Interviewer: The target is an HTH lysR-type domain-containing protein from Saccharospirillaceae.

Target sequence: MIDLNLYRVFDAVYRERNLTLAGRRLGVSQPAVSNALGRLRSHYNDPLFIRRGREMRPTALAERIVPTVQQALMMLGETLEPGR

Starting nanobody: QVQLVESGGGLVQAGGSLRLSCAASGRTSSIILMGWFRQAPGKEREFVAAIISSGGSTYYADSVKGRFTISRDNAKNTVYLQMNSLKPEDTAVYYCAALAVIRGSSGKTGLSMYWGQGTQVTVSS

Structure prediction before any mutation:
């Protein structure tokens, strides 16, 4: 089951490269971020991010979908409720 | 991989109602959300409403909240926009959009936004 919030988590992890910092950006716990990422991983059958040292590095698939995810979030955010 | 066909546009007097339909075909099981955008002449395309495939959560632009309702018929893979209390400011081409998971020609998974060709809504004063 995929919803818009899972893609908000994906974008936060992409930007922060760190699950704890992604959680801080979103105002949720790190376990909530990890859970959401797990759901996306199951859906795409891909890790999406792999731990390399202290950071989470995007996979090729994650890199392929980032532009579309960010475009969709921007369009919805700009219309519904601009980022502030 | 997904085709979208809008219908239901037309000319209506202010205060009237119209119902737009968007039928999805192709790999419809890969659709994550569907929605409506509109573009008036000389203006940027703006978001109107969206519905999430899983759970059915809905989202609306402030300018249409309380007047427009988005809904979905899962059996027909069709999304509806019920537009009530129409105003001249609602005049625009309305586009259906879908965010869907895709498989490329190489079999690689991706994500894409699909658009219909649009349907004209004109609200006369």
């Amino acid at each position: 089951m995929i919803d818009l919030n899972l893609y908000r988590v994906f974008d936060a992890v992409y930007r922060e490269r760190n699950l704890t910092l992604a959680g801080r950006r979103l105002g949720v716990s790190q376990p909530a971020v990890s859970n959401a990422l797990g759901r996306l991983r199951s859906h795409y059958n891909d890790p999406l991010f792999i731990r390399r040292g202290r950071e989470m590095r995007p996979t090729a698939l994650a890199e392929r979908i980032v532009p579309t995810v960010q475009q969709a979030l921007m369009m919805l955010g700009e219309t519904l409720e601009p980022g502030r | 991989q997904v085709q979208l066909v809008e219908s239901g546009g037309g000319l209506v007097q202010a205060g009237g109602s119209l119902r737009l339909s968007c039928a999805a075909s192709g790999r419809t099981s890969s659709i994550i959300l569907m929605g409506w955008f509109r573009q008036a002449p000389g203006k940027e395309r703006e978001f109107v409403a969206a519905i999430i495939s899983s759970g059915g959560s809905t989202y609306y632009a402030d300018s249409v909240k309380g007047r427009f309702t988005i809904s979905r018929d899962n059996a027909k893979n069709t999304v509806y926009l019920q537009m009530n209390s129409l105003k001249p400011e609602d005049t625009a081409v309305y586009y259906c959009a879908a965010l869907a998971v895709i498989r490329g020609s190489s079999g690689k998974t991706g994500l894409s936004m699909y658009w219909g060709q649009g349907t004209q809504v004109t609200v006369s004063s």

Designer: Every structure and binding outcome here is predicted by computation, not measured.

Interviewer: What does K to G at position 108 of the nanobody do?

Designer: Predicted binding is reduced. In CDR3, K108 rests against the target's R64 despite their shared positive charge. Glycine removes that repulsion but also the packing, which may matter more. The mutant has no reliable pose to check this against.

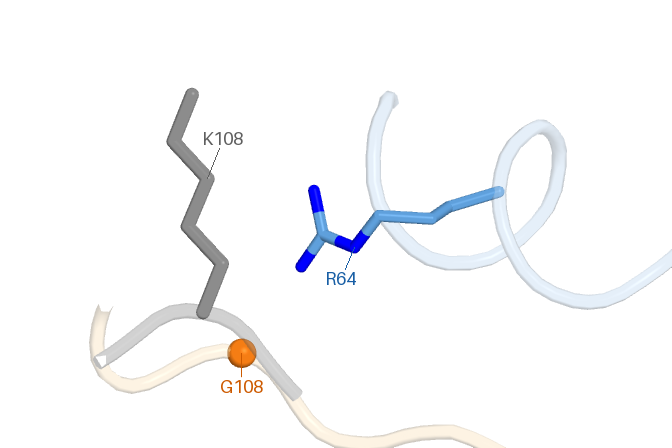
K to G at position 108 near target R64, with the old side chain gray, the new one orange and target residues blue. Only one of the repeated predictions is pictured each time, with dashes for its possible hydrogen bonds; the text goes by what most predictions agree on, which may be fewer bonds.

Interviewer: And L to I at position 33, in CDR1?

Designer: It comes out behind in the prediction. L33 only grazes the target's L76, and the isoleucine mutant cannot be placed with confidence, so the contacts don't explain the loss.

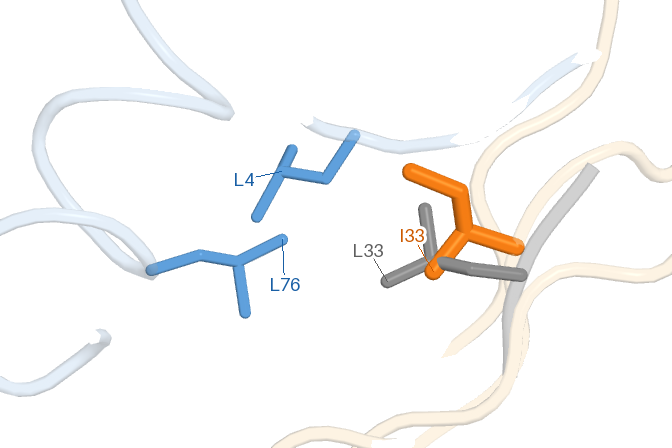
L to I at position 33, with target L4 and L76.

Interviewer: What about T to E at position 109, in CDR3?

Designer: That reduces predicted binding. T109 lies against the target's Y44, and its backbone hydrogen-bonds to the target's R64. A longer, charged side chain may fit poorly there, even near an arginine, though its placement is uncertain.

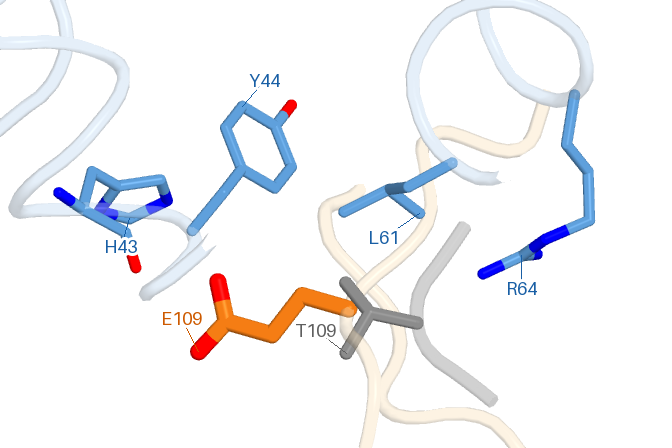
T to E at position 109, with target H43, Y44, L61 and R64.

Interviewer: S to F at position 54, in CDR2?

Designer: The prediction puts it behind the parent. S54 sits against the target's M1. Perhaps a bulky ring lacks room there, but no dependable pose emerges to show it.

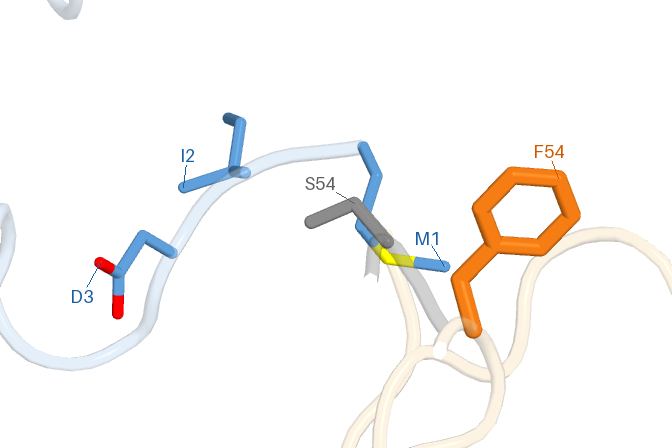
S to F at position 54, with target M1, I2 and D3.

Interviewer: How does V to A at position 101 fare?

Designer: Predicted binding is reduced. This CDR3 valine brushes the target's H43 and Y44. Alanine would reach even less far toward them, although the mutant's binding arrangement is unresolved.

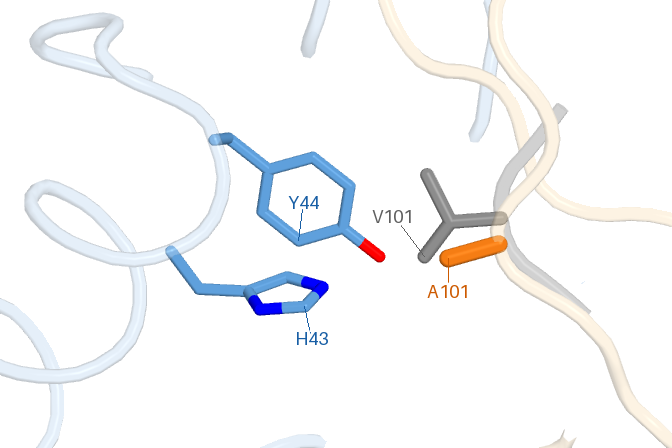
V to A at position 101, with target H43 and Y44.

Interviewer: And L to G at position 99, also in CDR3?

Designer: It trails in the prediction, so the starting design remains the parent. L99 lightly touches the target's T68 and A72. Glycine gives no trustworthy pose, and it may loosen the base of the loop.

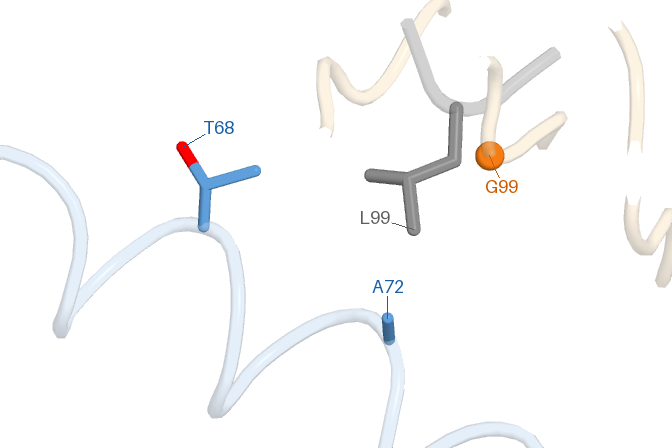
L to G at position 99, with target T68 and A72.

Interviewer: What about V to T at position 101?

Designer: Predicted binding is improved, and this mutant becomes the parent. Where valine only skims the target's H43 and Y44, threonine settles against H43. It keeps valine's branched shape while adding a hydroxyl, which plausibly suits these polar rings better than valine or alanine does.

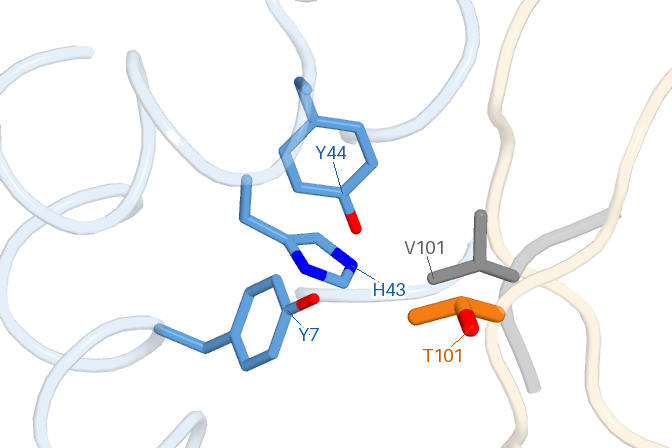
V to T at position 101, with target Y7, H43 and Y44.

Interviewer: T to F at position 109?

Designer: It comes out behind the new parent in the prediction. Threonine leans on the target's Y44, while phenylalanine yields no convincing pose. The ring may be too large for the site.

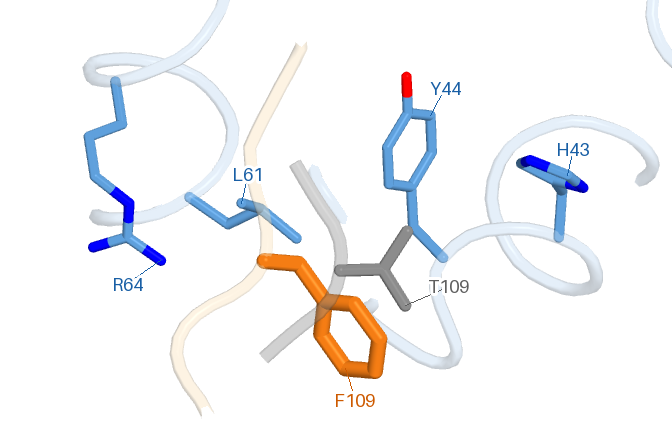
T to F at position 109, with target H43, Y44, L61 and R64.

Interviewer: And L to I at position 99 together with T to E at position 109?

Designer: The pair reduces predicted binding. In the parent, L99 meets the target's A72 and T109 its Y44, but the mutant's contacts are uncertain. Glutamate is unfavorable alone in the starting design, so isoleucine need not be at fault.

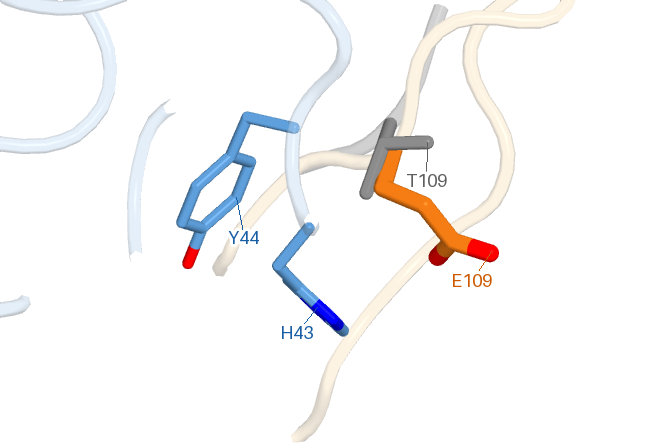
T to E at position 109, with target H43 and Y44.

Interviewer: How about L to T at position 33?

Designer: Predicted binding is essentially unchanged, and the parent stays. Leucine contacts the target's L4. With threonine, the nanobody sits differently, and residue 33 touches the target's M75 and L76 and hydrogen-bonds to the M75 backbone. One set of contacts seems to be traded for another of similar worth.

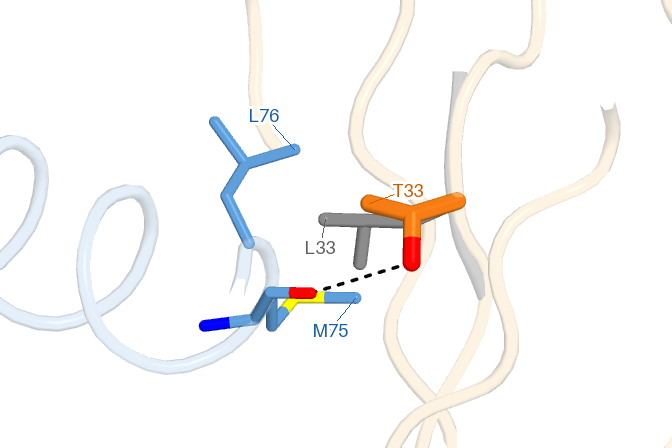
L to T at position 33, with the old binder laid onto the new pose beside target M75 and L76.

Interviewer: What does T to P at position 109 do?

Designer: Predicted binding is greatly improved, making this the new parent. Proline keeps the contact with the target's Y44 and regains the backbone hydrogen bond to its R64. Elsewhere, the nanobody's Y59 gains a hydrogen bond to the target's R8. Proline restricts the backbone, so it may hold CDR3 in a fitting shape as glutamate and phenylalanine cannot.

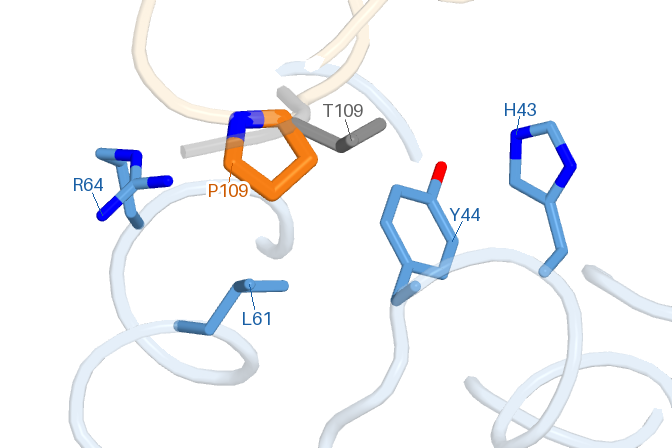
T to P at position 109, with target H43, Y44, L61 and R64.

Interviewer: K to Y at position 108?

Designer: It falls far behind in the prediction. K108 now makes only glancing contact with the target's R64, and the tyrosine mutant has no reliable placement. So faint a contact doesn't explain so large a loss.

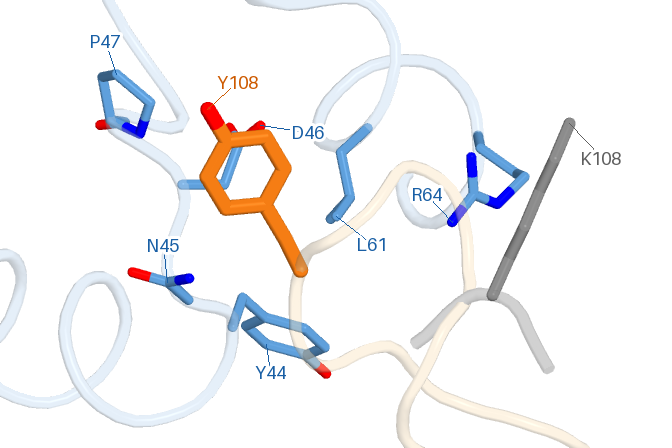
K to Y at position 108, laid onto the parent's pose near target Y44, D46, L61 and R64.

Interviewer: And M to Q at position 113, in CDR3?

Designer: Predicted binding is sharply reduced. Methionine just reaches the target's T68 and M75. Polar glutamine may suit this largely nonpolar patch less well, but without a credible pose that is conjecture.

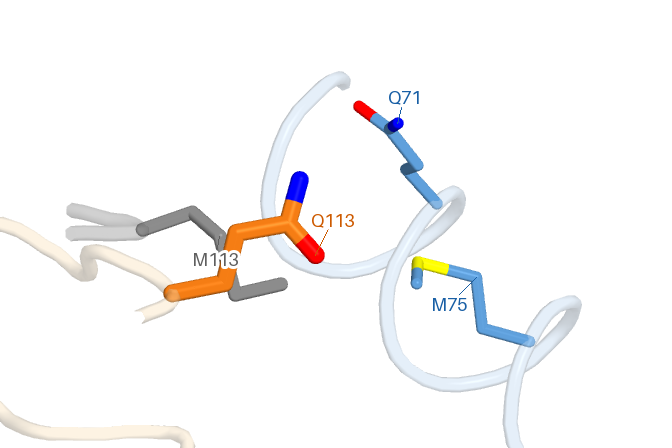
M to Q at position 113, with target Q71 and M75.

Interviewer: What about G to R at position 110?

Designer: The prediction places it far behind. This CDR3 glycine grazes the target's Y44 and I65. Arginine leaves the pose unsettled, perhaps because the loop needs glycine's small size or backbone freedom.

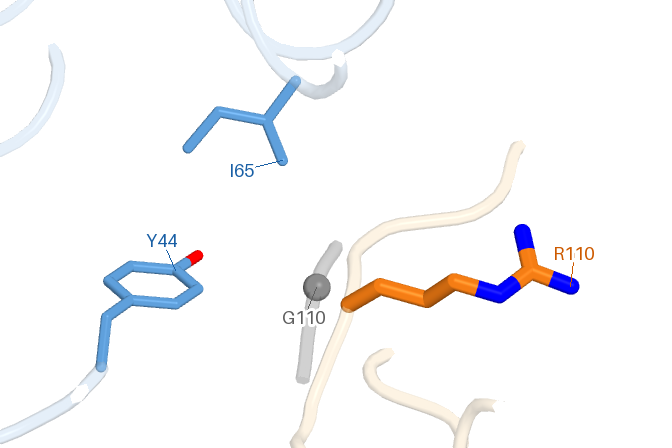
G to R at position 110, with target Y44 and I65.

Interviewer: G to N at position 110, with L to M at position 111?

Designer: Together they greatly reduce predicted binding. Next to the lightly touching glycine, L111 nestles among the target's Y7, I65, T68 and V69. Asparagine could crowd the loop, or methionine could fill that hydrophobic site less snugly. The pose is uncertain, and neither substitution can be singled out.

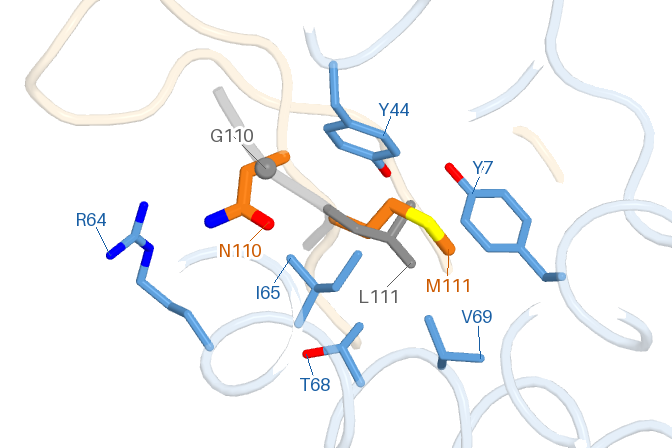
G to N at position 110 and L to M at position 111, with target Y7, Y44, I65, T68 and V69.

Interviewer: How does L to W at position 33 fare?

Designer: It comes out far behind in the prediction. Tryptophan contacts the target's L76 instead of L4, and the nanobody's Y59 loses its hydrogen bond to the target's R8. The large ring may push the surfaces out of register.

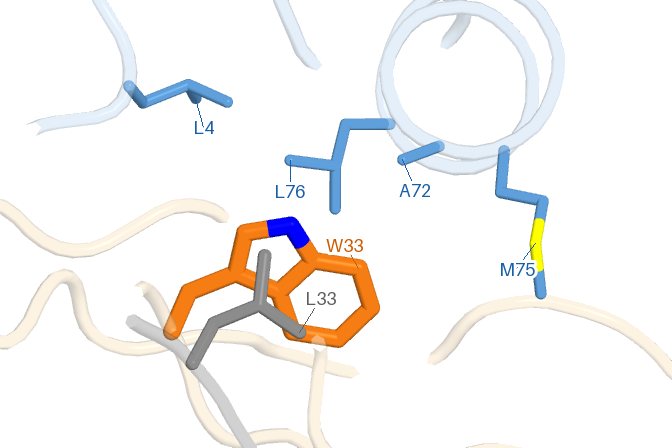
L to W at position 33, with target L4, A72, M75 and L76.

Interviewer: And L to F at position 33 with Y to D at position 59?

Designer: Predicted binding is reduced. Phenylalanine keeps the target's L4 and adds L76. In CDR2, aspartate gives up tyrosine's hydrogen bond to the target's R8 and its contact with L76, and puts a negative charge near the target's E78. That looks costly, but the two effects aren't separated.

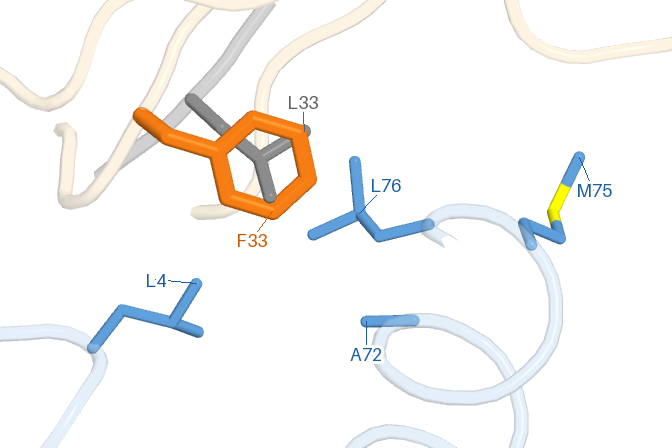
L to F at position 33, with target L4, A72, M75 and L76.

Interviewer: L to F at position 99?

Designer: Predicted binding is greatly reduced. Leucine rests on the target's A72, while phenylalanine also reaches its L4, Y7, T68 and V69. The nanobody's F47 and Y59 pick up target T79 and L80 respectively, and its K108 forms a salt bridge with target D46. But the hydrogen bonds from Y59 to target R8 and from the P109 backbone to target R64 disappear. The extra packing may come at the price of a better overall fit.

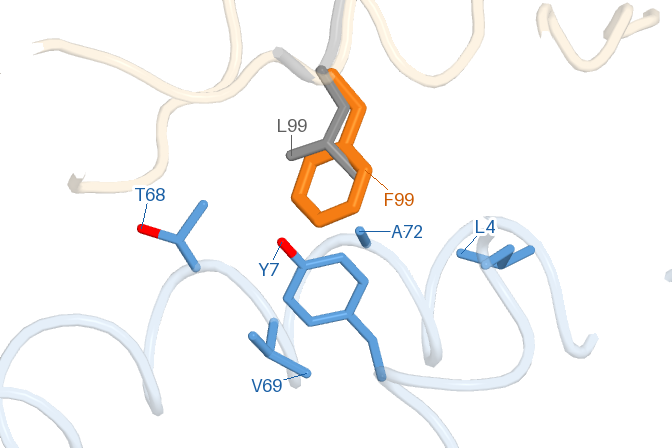
L to F at position 99, with target L4, Y7, T68, V69 and A72.

Interviewer: What about A to V at position 100 with G to P at position 104?

Designer: This mutant comes out ahead in the prediction, and both CDR3 substitutions are kept. Neither old residue contacts the target steadily, nor does V100, but P104 lies against the target's Y44. The nanobody's T101 gains hydrogen bonds to target Y7, H43 and Y44, while its L99 loses contact with target A72. A stiffer loop may aim T101 better, though neither substitution alone can be credited.

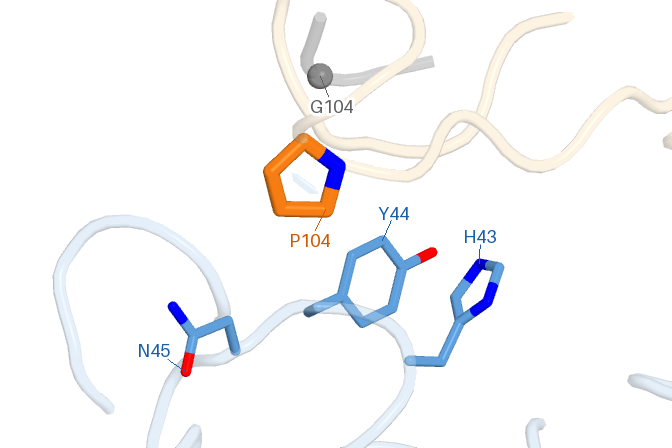
G to P at position 104, with target H43, Y44 and N45.

Interviewer: Which design is best overall?

Designer: That one, which is far ahead of the start in predicted binding. It carries A to V at position 100, V to T at position 101, G to P at position 104 and T to P at position 109.

Final nanobody: QVQLVESGGGLVQAGGSLRLSCAASGRTSSIILMGWFRQAPGKEREFVAAIISSGGSTYYADSVKGRFTISRDNAKNTVYLQMNSLKPEDTAVYYCAALVTIRPSSGKPGLSMYWGQGTQVTVSS

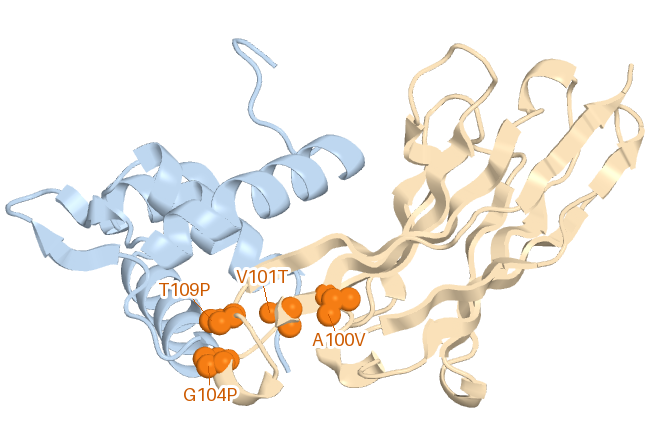
The final complex, with the target pale blue, the binder pale orange and side chains that differ from the start as orange spheres.

Interviewer: So what does this target want from a binder?

Designer: The predictions favor a CDR3 shaped around the target's H43 and Y44. That means a small hydrogen-bonding threonine at 101, R103 bonding to H43, and prolines at 104 and 109 against Y44. They also favor keeping glycine at 110 and leucine at 111, which fills the site formed by the target's Y7, I65, T68 and V69.

Around that loop, the nanobody's hydrophobic I32, L33 and I52 cover target L4, its F37 and F47 meet target M75 and L76, and its Y59 hydrogen-bonds to target R8 and E78.

The predictions disfavor aromatic rings at binder positions 54, 99, 108 and 109, tryptophan at 33, glutamate at 109 and arginine at 110. They also favor leaving L99, K108 and M113 in place, however light their contacts look. In these models, a well-placed loop and its hydrogen bonds appear to count for more than added bulk.